The target is an OmpR/PhoB-type domain-containing protein from Actinomadura, possibly a single domain of it: MHDPPVGAHLMISFAYLGPLEIQVHGRAERIPGRKQRQLLATLLIRNGQIVSIGEISEELWPEEPPKGAENAIQAHVSRLRRMLYDRSGSHFPLLTRDPGYQLDVPPDRVDAARFQELCNQARQRRGEGASPVLALYREALGLWRGPALQDVPCGPIRDAEAARLNRMKTLVATRVIEINLDEGYRPEEIIPVLEELISRNPLHERLYGQLMVALDRAGHPKEALEIYQELRREWRTNSAFRHRRHSSGGCIRFWGERMTNERRTD

The starting binder was a 118-residue nanobody: EVKLVESGGGLVQPGGSLRLSCAASGFAIGFLSMGWYRQTPGKQRDLVADIRYWGSINYGDSVKGRFTISRDNTKNTVYLQMNSLKPEDTAVYYCAAATLLEHQFSYWGQGTQVTVSS

In silico complex, binder last:
Amino acid sequence: MHDPPVGAHLMISFAYLGPLEIQVHGRAERIPGRKQRQLLATLLIRNGQIVSIGEISEELWPEEPPKGAENAIQAHVSRLRRMLYDRSGSHFPLLTRDPGYQLDVPPDRVDAARFQELCNQARQRRGEGASPVLALYREALGLWRGPALQDVPCGPIRDAEAARLNRMKTLVATRVIEINLDEGYRPEEIIPVLEELISRNPLHERLYGQLMVALDRAGHPKEALEIYQELRREWRTNSAFRHRRHSSGGCIRFWGERMTNERRTD
Amino acid sequence: EVKLVESGGGLVQPGGSLRLSCAASGFAIGFLSMGWYRQTPGKQRDLVADIRYWGSINYGDSVKGRFTISRDNTKNTVYLQMNSLKPEDTAVYYCAAATLLEHQFSYWGQGTQVTVSS
């Protein structure tokens, strides 16, 4: 009990602010099987919680589980346990906990948890000046390696977490811009940054608001007004476009969920 | 509109040094990740060095210890100091940039030729 196996010194970290990876001694290793990635991601997203066999089944087979889904899950858990043991040199806490399974990883070993903690620290330090807050947000952004859970197949749990994390990342960007505008940094240099962010987040109301502020401060109030009027027109004529449902060629007019929330009187 | 203009390329003897500059306009480089890539004919662009918005610096394996990337925010310019040059370093060198939320470089300069030969 008090003499851990030799592999107990191996520090394993997990990263899913991008492709799902296990990091051992700073070396990133990808998980080769699709179902293995789905299972590990599910357990990491629900870190420290029991995930029922039913929830795992719905995640691995969103359309329809196979006959013997429970046995298939058992086999995948067994393979994942072996993979974690091989890399850590010891039994990793992937536990059987009726009615399912539980992975218990220290939060500082999961990049998404570290990201959330850095964001929390940045909020707590709002009164300490711009430099410390910007440094925390930069560190948080540096944890990202691509779209969240990029190589994990779709599923209800994976999709909700990826969406949540991507929204948090965009929020960080809006805070960085807000701080720089409040500090009086040259607004004309911020405008192209905002335009690029908007091109990737065309329904993000806060970014448009920041662009209007930056344009006004840069001496372009007519241009700021034009953007405001375009948003009001899109809001009235496309109140249903906050619908984020699948649009593989989507345009700005089809992504307006937050717009309807703002206009709650309709 | 981000514009990236490289300069400082040229012909140099093996063992020599060059410093490349990339002047950015249209964006403050304080909001960008900046990088240098190089390309020989018929091959893909290879990472030489980058300096990320969040502070990390990365080098390609073949240039570690010989090349140094740096930036000067007041001049809106990123530099590549290239020492101990080898004939294998001959290539067109491209400056690249990405915004603060991107990990892939999406803005590219026109390139500057570096030729290492006796």
């Amino acid at each position: 009990m008090h003499d851990p196996p030799v592999g107990a010194h191996l520090m394993i970290s997990f990263a899913y602010l991008g492709p799902l990876e296990i990091q051992v001694h700073g070396r990133a290793e990808r998980i080769p099987g699709r179902k293995q990635r789905q299972l590990l991601a599910t357990l990491l997203i629900r870190n420290g919680q029991i995930v029922s066999i039913g929830e795992i089944s719905e995640e691995l087979w969103p359309e329809e589980p196979p006959k013997g889904a429970e046995n298939a899950i058992q086999a995948h858990v067994s393979r994942l346990r072996r993979m974690l043991y091989d890399r850590s040199g010891s039994h990793f806490p992937l536990l059987t906990r009726d009615p399912g399974y539980q992975l218990d990883v220290p939060p500082d070993r999961v990049d998404a948890a570290r990201f959330q903690e850095l964001c929390n620290q940045a909020r707590q330090r709002r009164g300490e000046g711009a430099s410390p807050v910007l440094a925390l947000y930069r560190e948080a952004l540096g944890l990202w390696r691509g779209p969240a859970l990029q190589d994990v197949p779709c599923g209800p749990i994976r999709d909700a977490e990826a969406a949540r994390l991507n929204r948090m990342k965009t929020l960080v960007a809006t805070r960085v811009i807000e701080i720089n505008l409040d500090e009086g940094y040259r607004p004309e240099e911020i405008i192209p940054v905002l335009e690029e962010l908007i091109s990737r987040n065309p329904l993000h109301e806060r970014l448009y608001g920041q662009l209007m502020v930056a344009l006004d401060r840069a001496g372009h109030p007519k241009e700021a007004l034009e953007i405001y009027q375009e948003l009001r027109r899109e809001w009235r004529t496309n109140s249903a476009f906050r619908h984020r449902r699948h649009s593989s060629g989507g345009c700005i007019r089809f992504w307006g969920e937050r717009m309807t929330n703002e206009r709650r009187t309709d | 509109e981000v514009k990236l203009v490289e300069s400082g390329g040229g012909l140099v003897q093996p063992g020599g040094s060059l410093r490349l500059s990339c002047a950015a306009s249209g964006f403050a480089i304080g909001f960008l990740s900046m990088g240098w890539y190089r390309q020989t004919p018929g091959k893909q662009r290879d990472l030489v060095a980058d300096i990320r918005y969040w502070g990390s610096i990365n080098y390609g394996d073949s240039v570690k210890g010989r090349f140094t990337i740096s930036r000067d925010n007041t001049k809106n310019t990123v530099y590549l100091q290239m020492n101990s040059l080898k004939p294998e370093d001959t290539a067109v060198y491209y400056c690249a940039a990405a915004t603060l939320l991107e990990h892939q470089f999406s803005y590219w300069g026109q390139g500057t030729q570096v030729t290492v030969s006796s």

The site was a largely helical surface of the target, where hydrophobic L141, A173, V176, I190, V193 and L197 lay among charged R138, K169, E196 and R200, beside a loop spanning W144 to G146. Residues are numbered sequentially along each chain, not by an antibody scheme. All structures and binding outcomes here are a model's in silico predictions, not measurements.

## Round 1: L101→V

In the binder's CDR3, L101 lay against target K169, A173 and L197, and its backbone hydrogen-bonded to K169. With valine there, the variant underperformed the starting design in silico. It could not be placed reliably on the target, so the cause remained unclear, and leucine stayed.

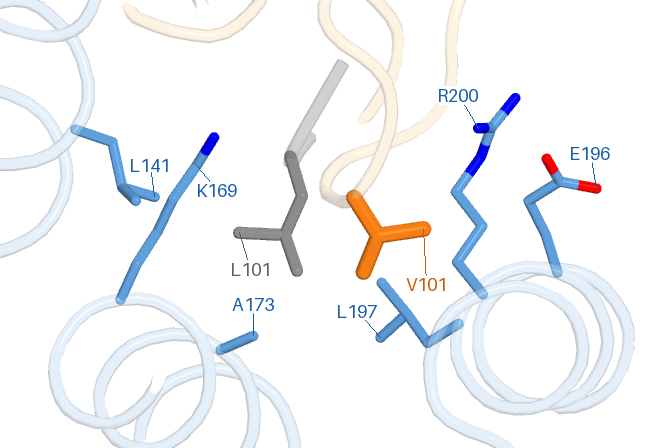
L101→V laid onto the earlier pose near target K169, A173 and L197, with the old side chain gray, the new one orange and target residues blue. Only one of the repeated predictions is pictured each time, with dashes for its possible hydrogen bonds; some don't hold up in repeat predictions, and the text doesn't count them.

## Round 2: F27→K

F27 in CDR1 rested on target P192, V193 and E196. Exchanging its ring for a flexible, positively charged lysine was computed to be unfavorable. No dependable pose emerged, but any attraction to E196 may have been too little to replace the ring's packing.

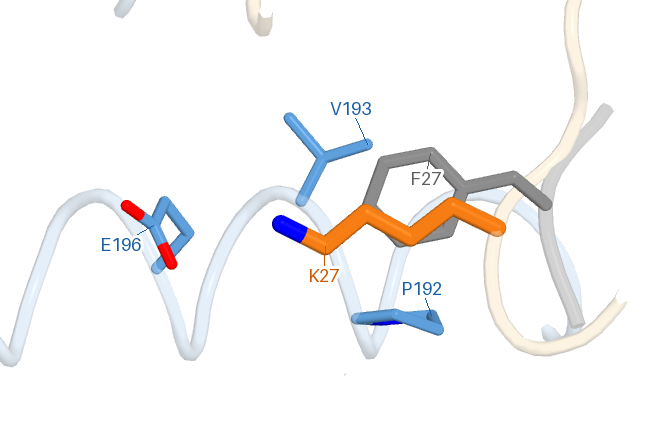
F27→K beside target P192, V193 and E196.

## Round 3: F27→L

Leucine offered the same target patch a smaller side chain that was still hydrophobic. This variant was also predicted to bind worse, and its placement was uncertain. Together, the two mutations suggested that phenylalanine's size or flat shape mattered beyond hydrophobicity alone. The starting design remained the running best.

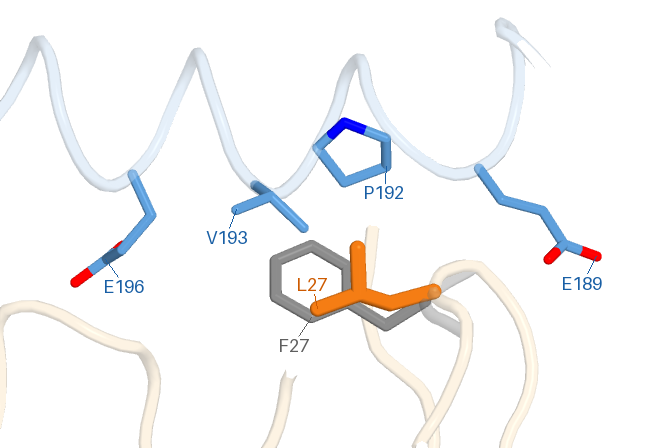
F27→L laid onto the earlier pose, with target E189, P192, V193 and E196.

## Round 4: L32→Y

L32 in CDR1 had no consistent contact with the target. The tyrosine variant outperformed the starting design in silico and became the running best.

Y32 packed against target V193, suggesting that the longer aromatic side chain reached a hydrophobic surface that leucine had missed. Elsewhere, binder L100 gained contact with target V176 and binder Y107 settled against target E196, while binder F27 lost contact with V193. Some of the benefit may have come from this rearrangement.

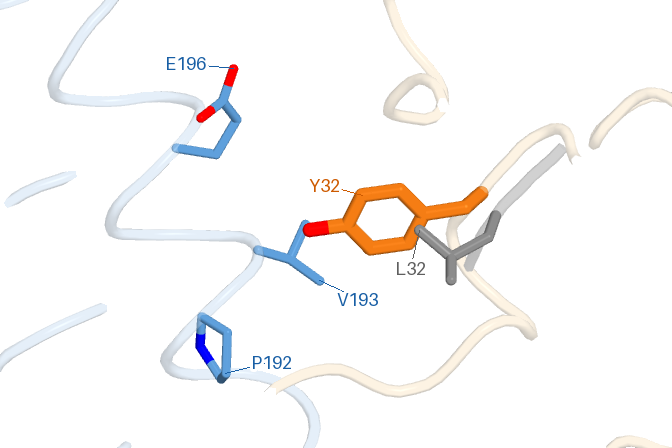
L32→Y beside target P192, V193 and E196.

## Round 5: L100→V

In the running best, L100 of CDR3 touched target L141, A173 and V176. Shortening it to valine was computed to be strongly unfavorable, and leucine was kept. There was no trustworthy pose to inspect, though valine plausibly lacked the reach to fill this hydrophobic patch.

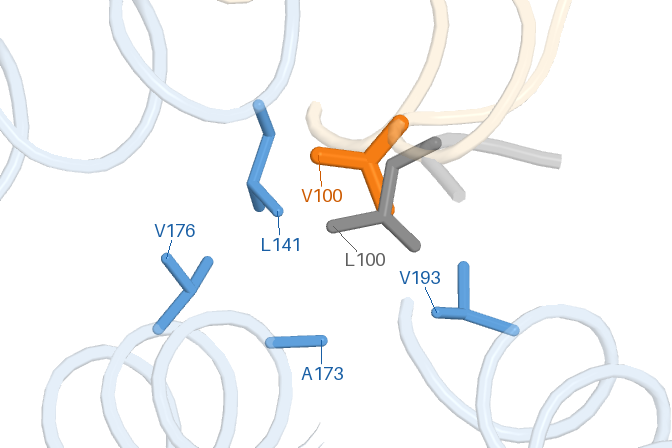
L100→V among target L141, A173, V176 and V193.

## Round 6: F31→Y

F31 in CDR1 sat among target N180, Y185, I190 and V193, and tyrosine added only a hydroxyl to its ring. The variant underperformed in silico and was dropped. Its binding geometry was unresolved, but the hydroxyl may have been crowded, or buried without a hydrogen-bond partner.

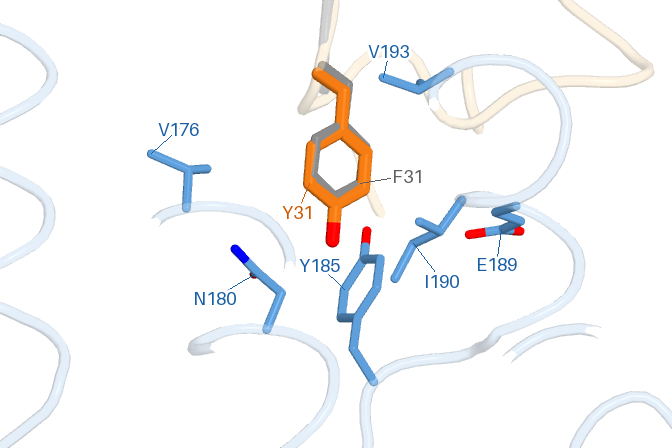
F31→Y among target V176, N180, Y185, I190 and V193.

## Round 7: T99→D

T99 in CDR3 leaned on target E196. With aspartate in its place, the nanobody was predicted to bind worse, so threonine stayed. The model gave no reliable arrangement, although repulsion between neighboring carboxylates would be a natural explanation.

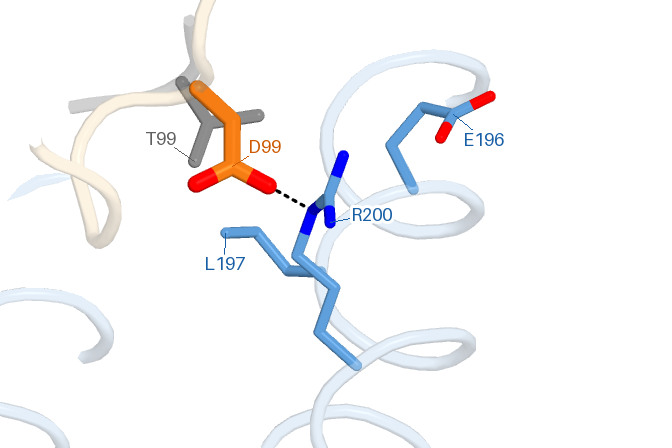
T99→D near target E196, L197 and R200.

## Round 8: W54→S

The bulky W54 of CDR2 covered target R138, L141 and G142. Replacing it with a small, polar serine was computed to be about neutral, and the running best kept tryptophan. S54 only grazed R138 and G142. Since so much contact could go at no apparent cost, the large ring probably contributed little overall.

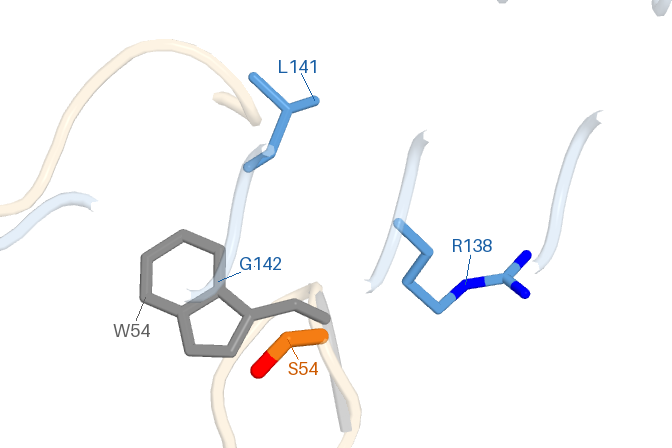
W54→S beside target R138, L141 and G142.

## Round 9: G26→I

G26 in CDR1, which has no side chain, just brushed target P192. Isoleucine left predicted binding essentially unchanged and was not carried forward. It made only glancing contact with target E188 and P192, probably lying too near the rim of the site to bury much surface.

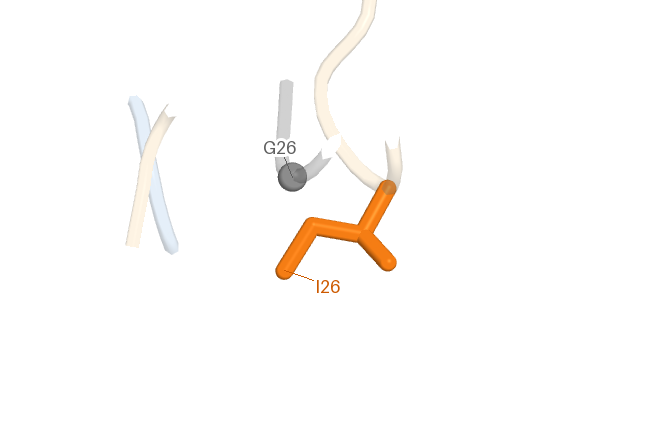
G26→I, with no target residue close enough to be drawn.

## Round 10: L101→T

Binder L101 still touched target K169, A173 and L197, with its backbone hydrogen bond to K169. The threonine variant was predicted to bind better and became the running best, now carrying Y32 and T101.

T101 kept the hydrogen bond and the packing at K169 but lost A173 and L197, so the contacts did not explain the gain. Valine, of nearly the same shape, had underperformed in silico. Threonine's hydroxyl may have suited the surroundings of the charged lysine, although valine was tried before Y32 was present, which blurred the comparison.

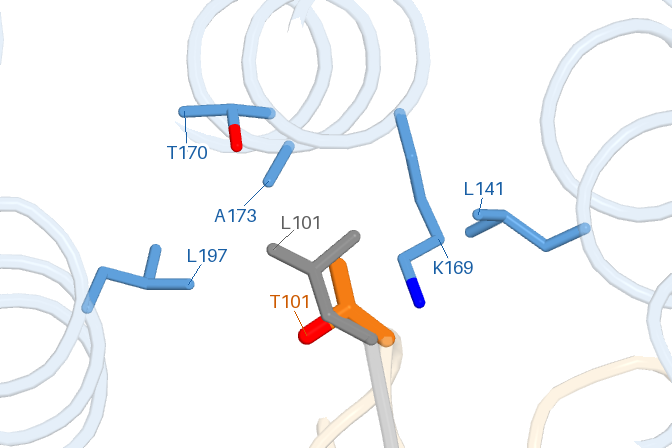
L101→T near target K169, T170, A173 and L197.

## Round 11: W54→S

Serine again replaced binder W54, which still lay across target R138, L141 and G142, this time with T101 in place. The variant outperformed the running best in silico and succeeded it.

S54 packed against R138, and binder T101 picked up contact with target L197. Removing the bulky ring may have let the altered CDR3 settle more closely. A mutation computed to be neutral in one background could thus be favorable in another.

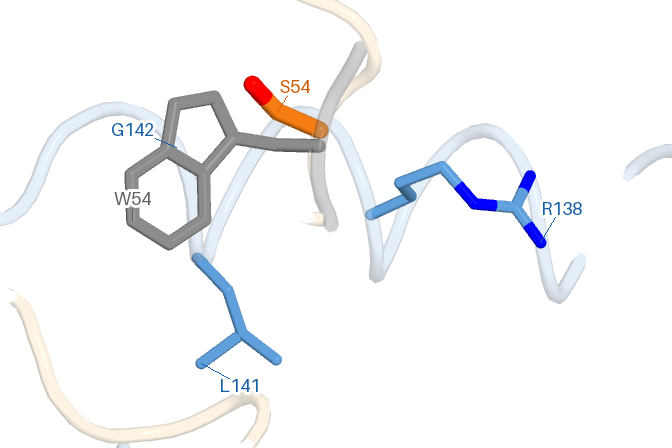
W54→S with target R138, L141 and G142.

## Round 12: S54→D

Binder S54 now touched target R138, and aspartate brought a negative charge near that arginine. The mutation was computed to be highly unfavorable, so serine stayed. No convincing pose was found. The cost of stripping water from a carboxylate, or repulsion from nearby target E139, may have outweighed any attraction.

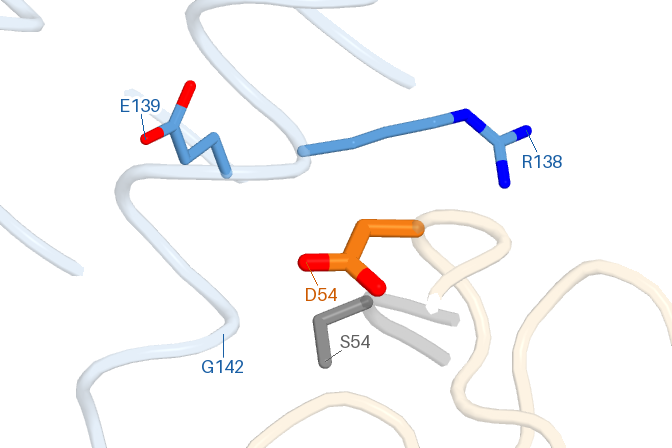
S54→D near target R138, E139 and G142.

## Round 13: H103→D

H103 in CDR3 rested against R145 in the target's loop. The aspartate variant was predicted to bind far worse and was set aside.

D103 touched target G146 and formed a salt bridge with target K169, but the R145 contact was gone, and binder E102 now sat close to the like-charged target E196. These costs may have exceeded the value of the new salt bridge.

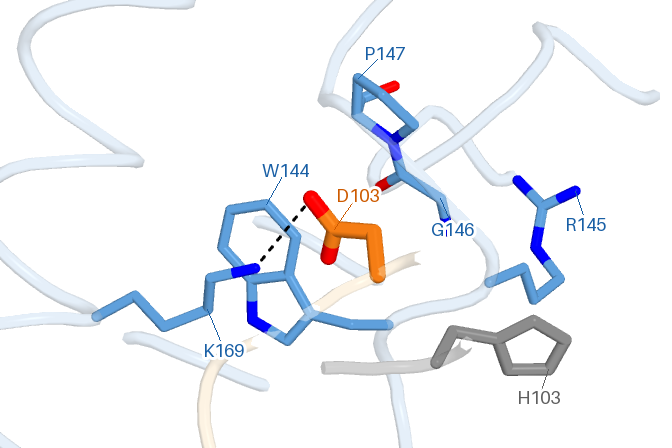
H103→D beside target W144, R145, G146 and K169.

## Round 14: Y53→E

Y53 in CDR2 lay against target R138 and L141. With glutamate there, the design underperformed by a wide margin in silico, and tyrosine was retained. The complex could not be modelled with confidence. Glutamate could in principle pair with the arginine, but it probably could not replace a broad ring over L141.

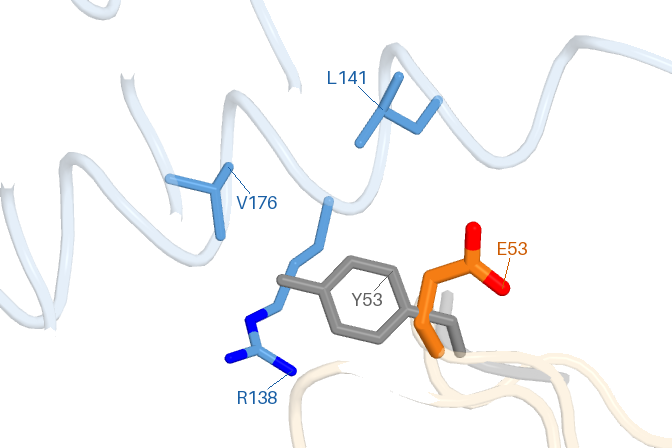
Y53→E near target R138, L141 and V176.

## Round 15: H103→N

Binder H103, still against target R145, was changed to asparagine, an uncharged counterpart of aspartate. The variant performed on a par with the running best in silico, so histidine stayed.

N103 packed along target W144, R145 and G146 and hydrogen-bonded to the backbone of W144 and G146. Those bonds may only have repaid the ones given up to water. The contrast with aspartate pointed to negative charge, more than smaller size, as the likely problem in round 13.

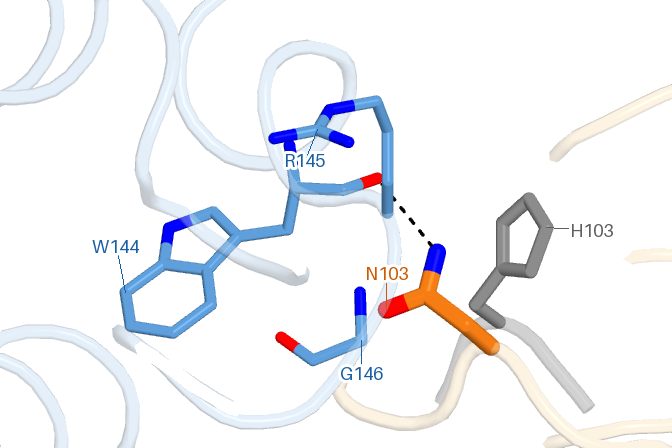
H103→N beside target W144, R145 and G146.

## Round 16: L100→Y

Binder L100 was at this point in contact with target L141 and V176. The larger tyrosine was predicted to bind much worse, yielded no reliable pose and was not kept. With valine also strongly unfavorable in silico, this patch appeared to need a side chain of about leucine's size and shape.

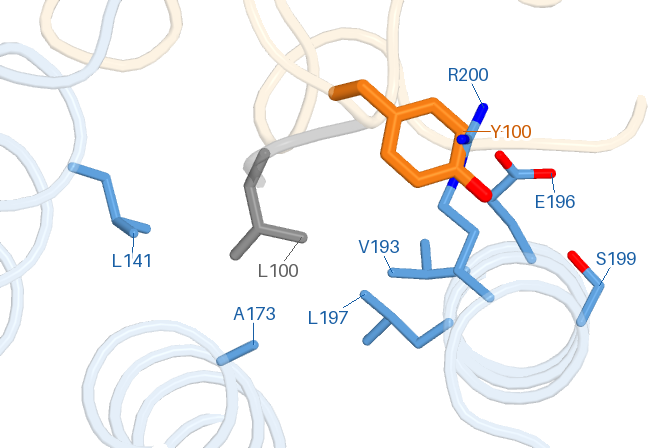
L100→Y laid onto the earlier pose, near target L141, A173, V193, E196 and L197.

## What the predictions favor

The overall best design came from round 11 and combined L32→Y, L101→T and W54→S. It was predicted to bind far better than the start, with moderate confidence in the modelled interface.

Its sequence was: EVKLVESGGGLVQPGGSLRLSCAASGFAIGFYSMGWYRQTPGKQRDLVADIRYSGSINYGDSVKGRFTISRDNTKNTVYLQMNSLKPEDTAVYYCAAATLTEHQFSYWGQGTQVTVSS

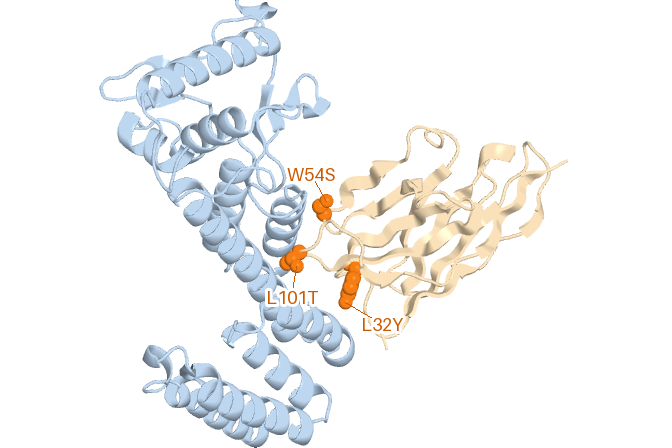
The whole final complex, with the target pale blue, the binder pale orange and the side chains that differ from the start as orange spheres.

Against this target, the predictions favored closely fitted aromatic and hydrophobic side chains on the helices. In CDR1, that meant F27 on target P192, F31 in the patch around target I190 and V193, and Y32 on V193. Binder Y53 covered target R138 and L141, while binder L100 fitted against L141 and V176.

Around these, the predictions favored small, uncharged polar residues: T101, with its backbone bonded to target K169, and, once T101 was present, S54 beside target R138. Binder position 103 accepted histidine or asparagine, and isoleucine at 26 added nothing. The binder's E102 salt bridge to target R200 and Y107 hydrogen bond to target E196 were present in the final model, but neither residue was mutated.

The changes to avoid, by these predictions, were lysine or leucine at binder position 27, a hydroxyl on F31, a smaller or larger residue at 100, and valine at 101. Acidic side chains at 53, 54, 99 and 103 were all computed to be unfavorable, even where a target arginine or lysine lay close by.